# Mutating a nanobody against an HTH cro/C1-type domain

The target is an HTH cro/C1-type domain-containing protein from Bacillota, possibly one domain of it: MEIDYKAIGQRIKIARIKKGITQEAIADIIDITPSHMSNVETGKTKVSLPTLIQIANALAVSVDVLLCDNVTSSKVIFENEAKEIFDDCDDYEIRTLVDLMKSAKEIMRKDRDRRNQFRN

The starting binder is a nanobody: QVQLVESGGGLVQAGDSLRLSCAASGRTFSTGAMGWFRQALGKEREFVAVINLKRNRMYYTDSVKGRFTISRDNAKNTVYLQMNSLKPEDTAVYYCARFGPPESDDGDDLSDLFYWGQGTQVTVSS

Predicted starting complex, target first:
């Protein structure tokens, strides 16, 4: 998966404007040039993790706010759907669902193997 | 261990002045930045003012320009915010903050990049 630095830069810009900080101010706060800060916000520069943390702290926002567009993979979406299913379950329902998921996974793998054996 | 201690807050009337102080303990900073954020009840923390410690440049949010002045005293390791012509909209908890890379040889420790103070309440009555 390739990181979308343009999305990160957009999130940084939105947060900065909401907080009332200019590019010049934040650049001076974290000791980078205003040009570098502009390139980070446009995605022309791949922001480093230390620089991203400095930006998040200077904006008083969680790093998650800046990265949220890059963590919405299909796996994350399915994990959220699973969480919604489990949130209203008691311990017995959760255990039963997990056991069923393990069993279904095993069955699907065995069924694939059987289908491959009978081909031709 | 670095600590930032704010003082000088209080209850005042609109038009009054206050001076906030932020004393840094544990080490003296010669680079990076120090500044002030504020958080009104029910709102997110917002930028107020910052001073770059190396270049001695000051930046302010638009709503405080001409009324607030940030300054520092390197000998006392202290940053000040002079707040003049206070308005009820300035009511908030004011936080001192320290930004920038560590000045020590263990510069990869990200815990040294950022410090908040505990905050001081400023209340401006109409």
């Amino acid at each position: 998966m390739e990181i979308d630095y343009k999305a990160i830069g957009q999130r940084i810009k939105i947060a900065r404007i909401k907080k009332g900080i200019t590019q010049e101010a934040i650049a001076d706060i974290i000791d980078i040039t205003p040009s570098h800060m502009s390139n980070v916000e446009t995605g022309k520069t791949k922001v480093s993790l230390p620089t991203l943390i400095q930006i998040a702290n200077a904006l008083a926002v969680s790093v998650d706010v800046l990265l949220c567009d890059n963590v919405t993979s299909s796996k994350v979406i399915f994990e959220n759907e699973a969480k919604e299913i489990f949130d209203d379950c008691d311990d017995y329902e959760i255990r039963t669902l997990v056991d069923l998921m393990k069993s279904a996974k095993e069955i699907m793998r065995k069924d694939r193997d059987r289908r491959n054996q009978f081909r031709n | 261990q670095v600590q930032l201690v704010e003082s000088g807050g209080g209850l005042v009337q609109a038009g009054d002045s206050l001076r906030l102080s932020c004393a840094a303990s544990g080490r003296t900073f010669s680079t990076g930045a120090m500044g002030w954020f504020r958080q009104a009840l029910g709102k997110e923390r917002e930028f107020v003012a910052v001073i770059n410690l190396k270049r001695n440049r000051m930046y302010y949010t638009d709503s405080v320009k001409g009324r607030f002045t940030i300054s520092r005293d390197n000998a006392k390791n202290t940053v000040y915010l002079q707040m003049n012509s206070l308005k009820p909209e300035d009511t908030a908890v004011y936080y001192c903050a320290r930004f920038g890379p560590p000045e020590s040889d263990d510069g990869d420790d990200l815990s040294d990049l950022f410090y908040w103070g505990q905050g001081t309440q400023v209340t401006v009555s109409s």

Residues are numbered sequentially along each chain, not by an antibody scheme.

The site is mostly helical. The target's acidic E24, D28 and D31 face the binder's CDR2 loop, while target I29, N57 and A58 meet CDR3. The nanobody's framework reaches target K19, I21 and A60.

All structures here are predicted, and every binding outcome is computed from them rather than measured. Each trial mutates the parent, meaning the best design so far.

## Trial 1: G32→H and S111→M

Neither G32 in the binder's CDR1 nor S111 in CDR3 makes steady contact with the target. The predicted effect of replacing both is positive, and the variant becomes the parent.

H32 hydrogen-bonds to the backbone of target D28 and rests against D31, while M111 finds no consistent partner. Binder R57 gains a salt bridge to target D28, and binder F99 reaches target I30. These additions may explain the gain, though neither mutation is tested alone.

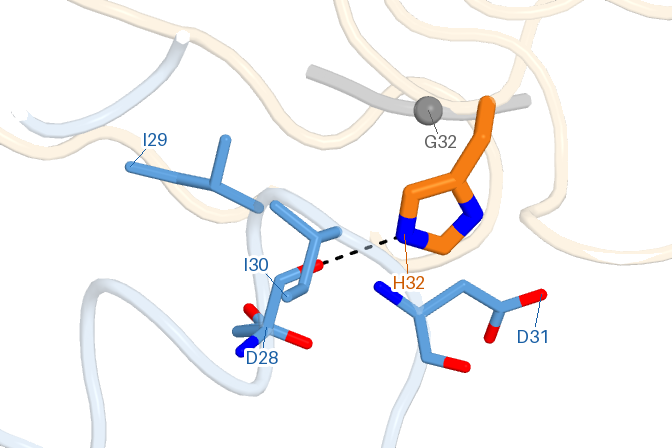
G32→H near target D28, I29, I30 and D31, with the old side chain gray, the new one orange and target residues blue. Each close-up shows one of several predicted models, with close polar atoms joined by dashes; the discussion ignores those that don't recur across predictions.

## Trial 2: N52→K and F99→Q

N52 in CDR2 hydrogen-bonds to both the side chain and backbone of target D28. F99 in CDR3 lies against target I29, I30, N57 and A58. This pair is predicted to weaken binding greatly.

No reliable complex emerges. Glutamine probably suits the largely nonpolar patch poorly, and lysine may be too long to reproduce asparagine's bonds.

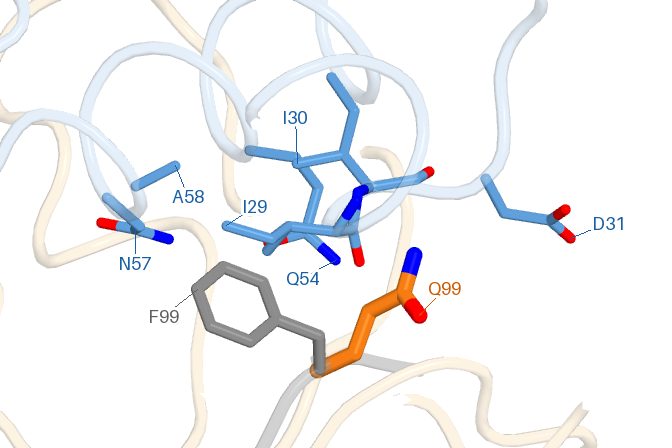
F99→Q overlaid on the parent's pose, near target I29, I30, N57 and A58.

## Trial 3: R57→K and P101→T

R57 in CDR2 forms a salt bridge with target D28, and P101 in CDR3 grazes target D31. The change is computed to be unfavorable.

K57 only brushes D28, T101 has no steady contact, and binder F99 loses target I30 and N57. Lysine keeps the charge, so arginine's reach may matter, or removing proline may loosen CDR3.

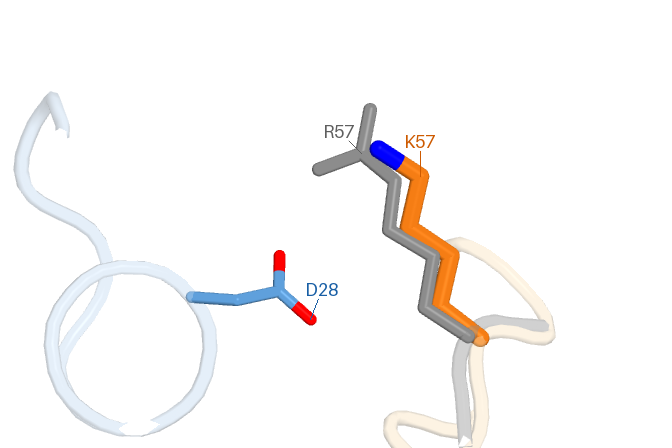
R57→K beside target D28, with the parent overlaid on the new pose.

## Trial 4: K54→R and F114→M

K54 in CDR2 has no regular partner, while F114 in CDR3 sits against target N57. Here the predicted effect is negative.

R54 stays unengaged and M114 still meets N57, but the binder shifts. Its H32 picks up target I29, while its F99 leaves target I30 and N57. A flexible chain at 114 may support the interface less well than a ring.

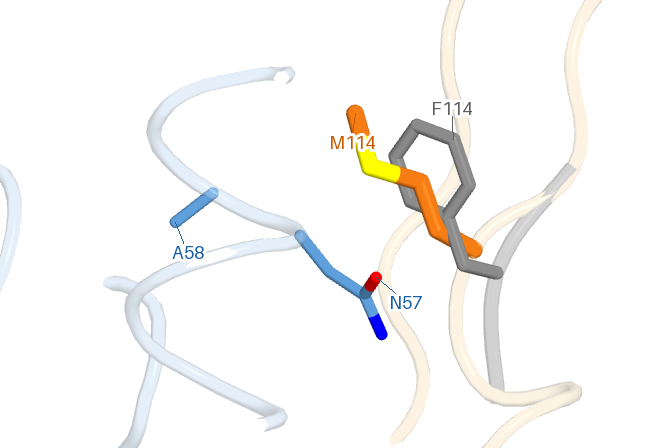
F114→M near target N57 and A58, with the parent overlaid on the new pose.

## Trial 5: N52→E and F114→L

Binder N52 is hydrogen-bonded to target D28, and binder F114 touches target N57. Replacing them is computed to be highly unfavorable.

The binder cannot be placed with confidence. Repulsion between the new glutamate and D28 is a plausible cause, and losing the ring at 114 may contribute.

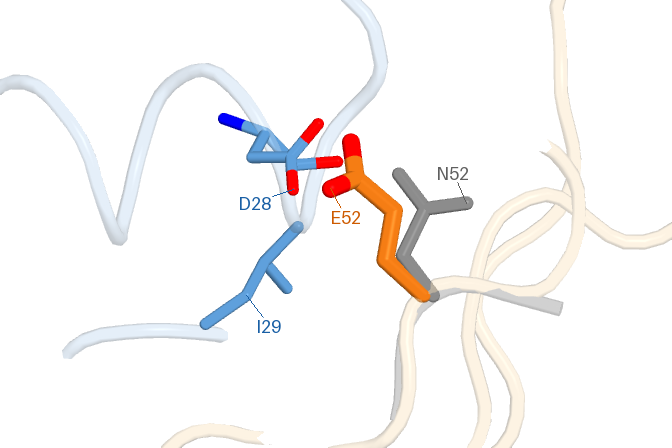
N52→E overlaid on the parent's pose, beside target D28 and I29.

## Trial 6: L110→I and F114→W

In CDR3, L110 skims target I53 and F114 leans on target N57. The mutations are predicted to strengthen binding greatly, and both are carried forward.

The binder adopts a different pose. I110 has no steady contact, while W114 lies against target A58 and hydrogen-bonds to its backbone. Tryptophan offers a broader ring and an NH donor that phenylalanine lacks, which may favor this arrangement, although I110 could also reshape the loop.

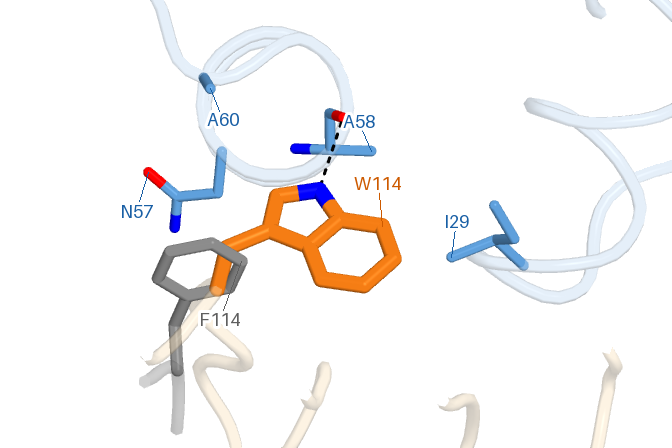
F114→W near target I29, N57, A58 and A60, with the earlier binder overlaid on the new pose.

## Trial 7: G100→T and D106→E

G100 and D106 both lie in CDR3 without consistently touching the target. The predicted effect is strongly negative.

There is no dependable pose, so contacts cannot explain the result. Glycine may permit a backbone shape that the branched threonine resists.

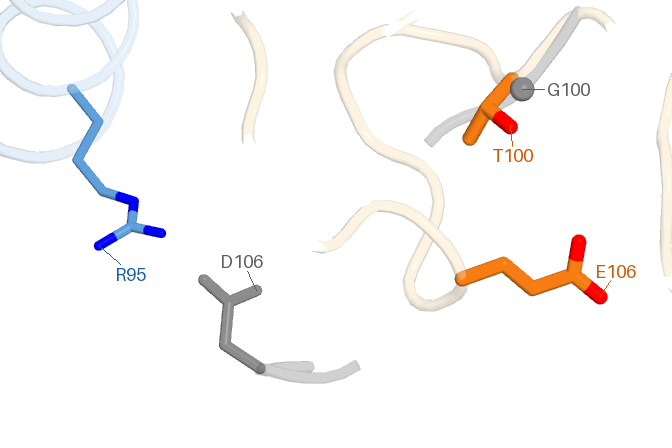
G100→T and D106→E overlaid on the parent's pose, with target R95.

## Trial 8: D106→E and L113→K

D106 has no steady partner, and L113, also in CDR3, rests on target N57. This combination is computed to be favorable and becomes the parent.

E106 remains unengaged and K113 keeps the N57 contact, so the contacts leave the gain unexplained. Since E106 is tolerated here, G100→T is the likelier problem in trial 7.

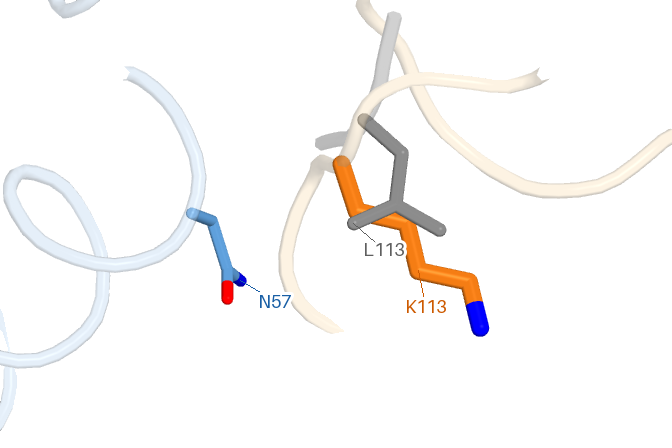
L113→K beside target N57.

## Trial 9: F99→L and D112→E

Binder F99 spans target I29, I30, N57 and A58, while the backbone of D112 in CDR3 hydrogen-bonds to N57. These substitutions are predicted to weaken binding sharply.

E112 preserves the backbone bond, but L99 reaches only I29. Leucine, though hydrophobic, appears too small to cover the patch.

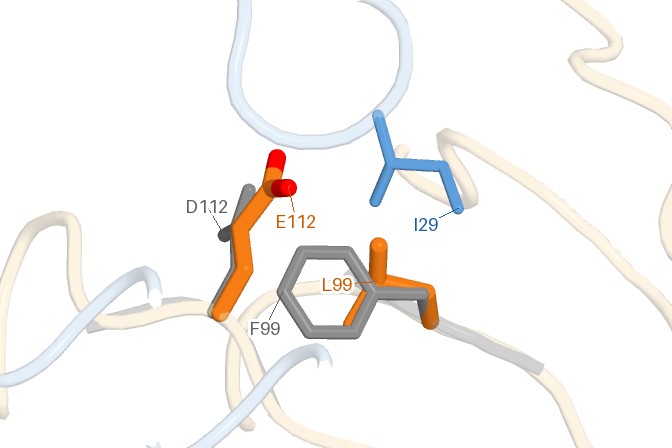
F99→L and D112→E with target I29, the parent overlaid on the new pose.

## Trial 10: N52→R and Y59→K

In CDR2, N52 and Y59 both hydrogen-bond to target D28, and Y59 lies along target E24, A25 and D28. The result is computed to be very unfavorable.

R52 bonds to the backbone of target D28 and I29, and K59 forms a salt bridge with E24. Neither keeps its hydrogen bond to the D28 side chain, and binder M111 loses a contact with target P50. Complementary charge apparently cannot replace the original fit.

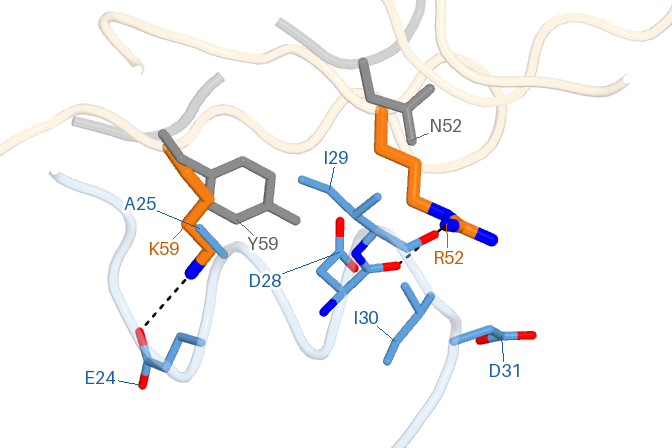
Y59→K and N52→R near target E24, A25, D28 and I29.

## Trial 11: R55→W and Y59→S

R55 in CDR2 makes salt bridges with target D28 and D31, and binder Y59 covers target E24, A25 and D28. The predicted effect is large and negative.

W55 has no steady contact, and S59 touches only A25. Binder N52 loses its bond to the D28 side chain, and framework contacts from R45 and W116 disappear. Removing both a charge and a well-placed ring probably loosens the grip around D28.

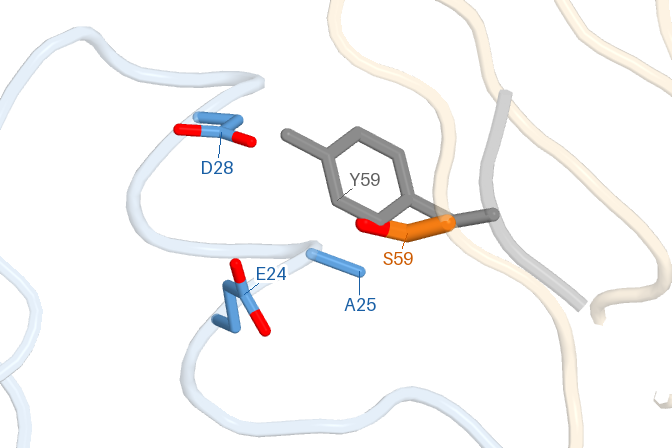
Y59→S near target E24, A25 and D28.

## Trial 12: E106→D and W114→F

Binder E106 has no regular partner, whereas W114 touches target A58 and bonds to its backbone. Restoring both starting residues is predicted to weaken binding substantially.

D106 is unengaged, F114 returns to target N57, and the pose shifts. Despite new contacts with target K19 and D31, binder F99 loses target I30 and N57, and binder M111 leaves target P50. This suggests that tryptophan helps seat CDR3.

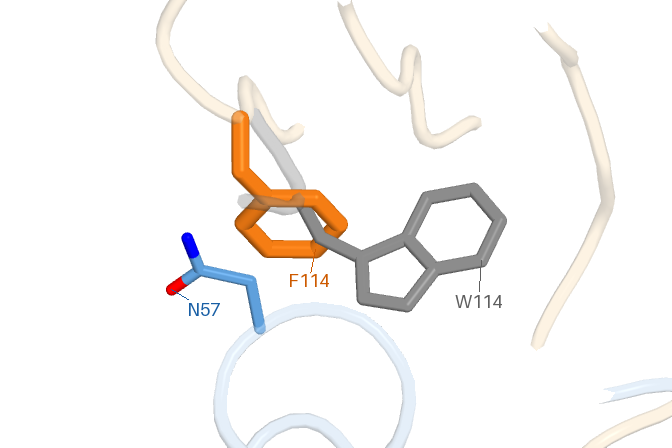
W114→F beside target N57, with the parent overlaid on the new pose.

## Trial 13: R55→P and F99→I

Binder R55 pairs with target D28 and D31, and binder F99 covers the patch around target I29. The double mutation is computed to be strongly unfavorable.

The prediction yields no trustworthy pose. Proline removes the charge and may distort CDR2, while isoleucine probably cannot match the ring's breadth.

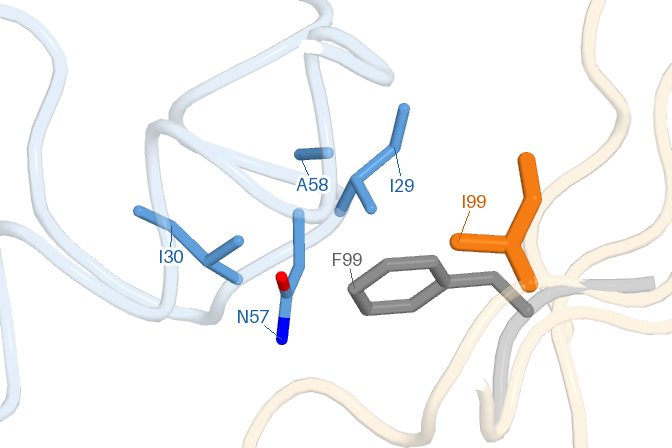
F99→I overlaid on the parent's pose, near target I29, I30, N57 and A58.

## Trial 14: M111→S and W114→F

In the current parent, M111 nestles against target P50 and I53, and W114 holds target A58. Reverting both has a strongly negative predicted effect.

S111 makes no steady contact and F114 meets target N57. As the pose shifts, framework F47 and T61 lose hydrogen bonds to the backbone of target K19 and G20, respectively. Changes in CDR3 thus seem to spread across the interface.

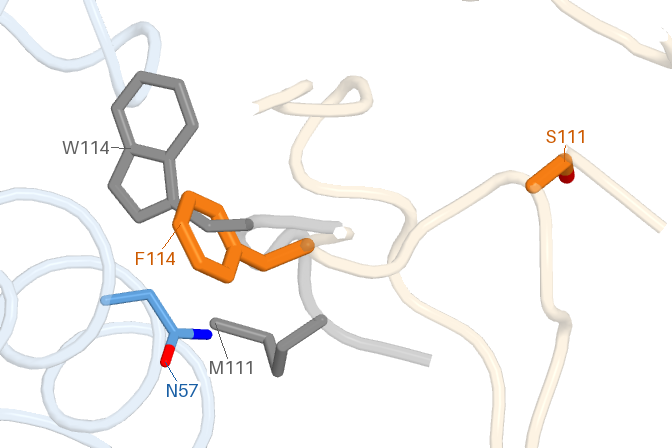
W114→F and M111→S with target N57, the parent overlaid on the new pose.

## Trial 15: F99→I and D112→S

Binder F99 contacts target I29, I30, N57 and A58, and binder D112 bonds to N57 through its backbone. Together the mutations are predicted to weaken binding severely.

The binder's placement is uncertain. Serine could in principle keep a backbone bond, which casts suspicion on F99→I without isolating it.

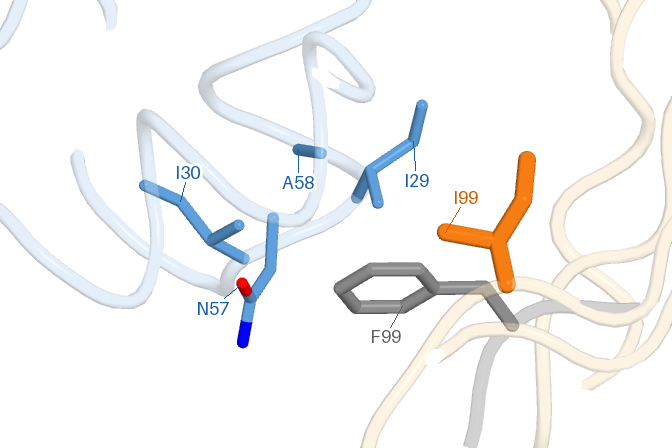
F99→I among target I29, I30, N57 and A58, overlaid on the parent's pose.

## Trial 16: M111→S and W114→M

Binder M111 touches target P50 and I53, while binder W114 engages target A58. This exchange is computed to be highly unfavorable.

S111 has no partner and M114 settles on target N57. Binder K113 loses N57, and binder F99 loses target I30. Serine is probably too short, and methionine's side chain cannot donate tryptophan's hydrogen bond.

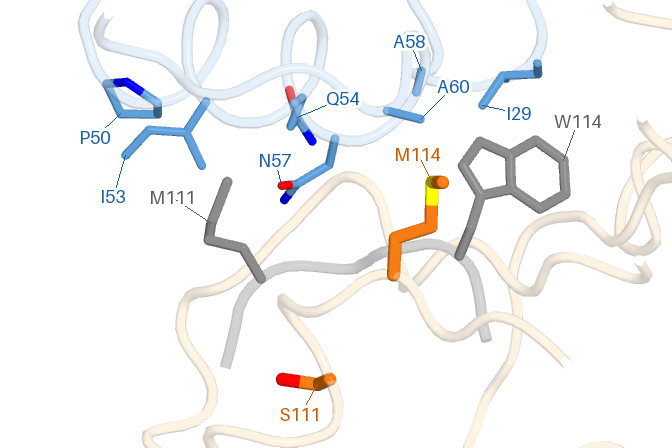
W114→M and M111→S near target P50, I53, N57 and A58.

## Trial 17: Y59→W and M111→F

Binder Y59 lies along target E24, A25 and D28, and binder M111 meets target P50 and I53. The predicted effect is negative by a wide margin.

The pose moves, and neither new ring keeps steady contact. These positions may lack room for bulkier or stiffer side chains.

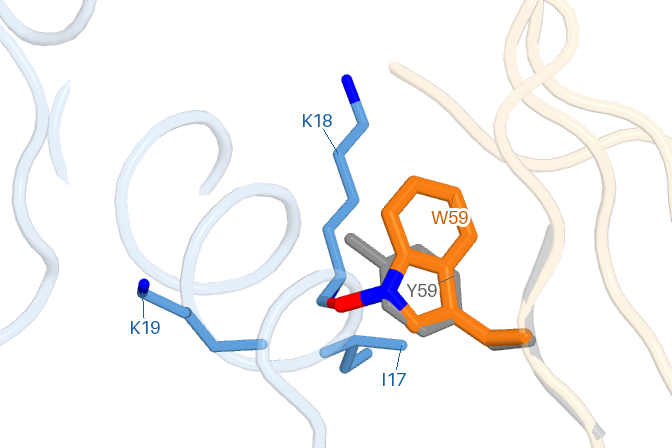
Y59→W with target I17, K18 and K19, the parent overlaid on the new pose.

## Trial 18: R55→A and Y59→Q

Binder R55 bridges to target D28 and D31, while binder Y59 touches target E24, A25 and D28 and hydrogen-bonds to D28. The pair is predicted to weaken binding greatly.

Q59 retains E24, A25 and the hydrogen bond, but A55 has no steady contact. Some nonpolar contacts form elsewhere, while binder R45 and F47 lose their bonds to target K19, and binder N52 its bond to the D28 backbone. The missing salt bridges are a likely cause, though the lost ring may also matter.

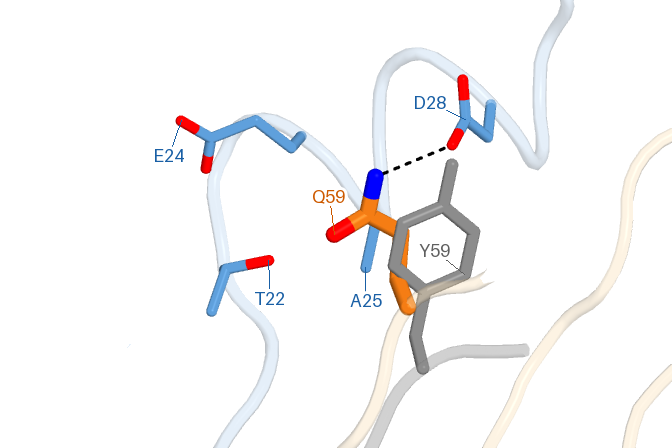
Y59→Q near target T22, E24, A25 and D28.

## The resulting design

The best design comes from trial 8. It carries G32→H, D106→E, L110→I, S111→M, L113→K and F114→W, which together are predicted to strengthen binding greatly over the start, and its interface is modelled with confidence.

Its sequence is: QVQLVESGGGLVQAGDSLRLSCAASGRTFSTHAMGWFRQALGKEREFVAVINLKRNRMYYTDSVKGRFTISRDNAKNTVYLQMNSLKPEDTAVYYCARFGPPESDEGDDIMDKWYWGQGTQVTVSS

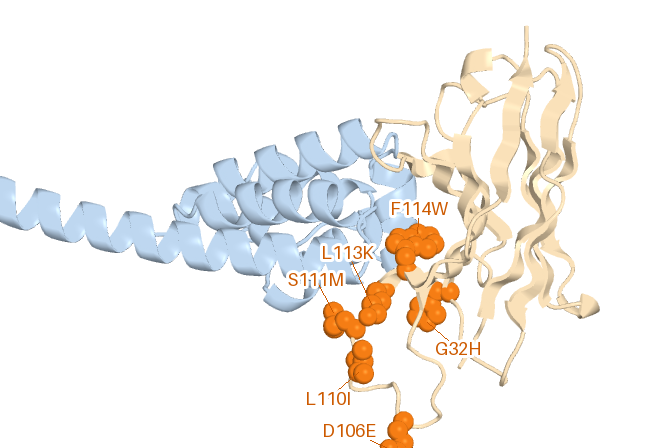
The final complex, with the target pale blue, the binder pale orange and side chains that differ from the start as orange spheres.

## What this target wants from a binder

Because mutations come in pairs, preferences at single positions are inferences. Around target D28 and D31, the predictions favor a precisely fitted CDR2: a short amide at N52, arginines at 55 and 57 for salt bridges, and Y59 to lie along the helix and hydrogen-bond to D28.

In CDR3, they favor the broad ring of F99 over target I29, I30, N57 and A58, a flexible nonpolar M111 against target P50 and I53, and W114 bonding to the backbone of target A58. Binder D112 and K113 meet target N57. Framework R45, F47 and T61 hold the target's K19 to I21 stretch, and binder W116 touches target A60, although no trial mutates these framework positions.

The predictions argue against smaller or polar replacements for binder F99, charged residues at 52, uncharged ones at 55, larger side chains at 59 and 111, and replacing Y59, W114 or probably G100. Matching the target's charge or hydrophobicity appears insufficient unless shape and hydrogen-bond geometry match too.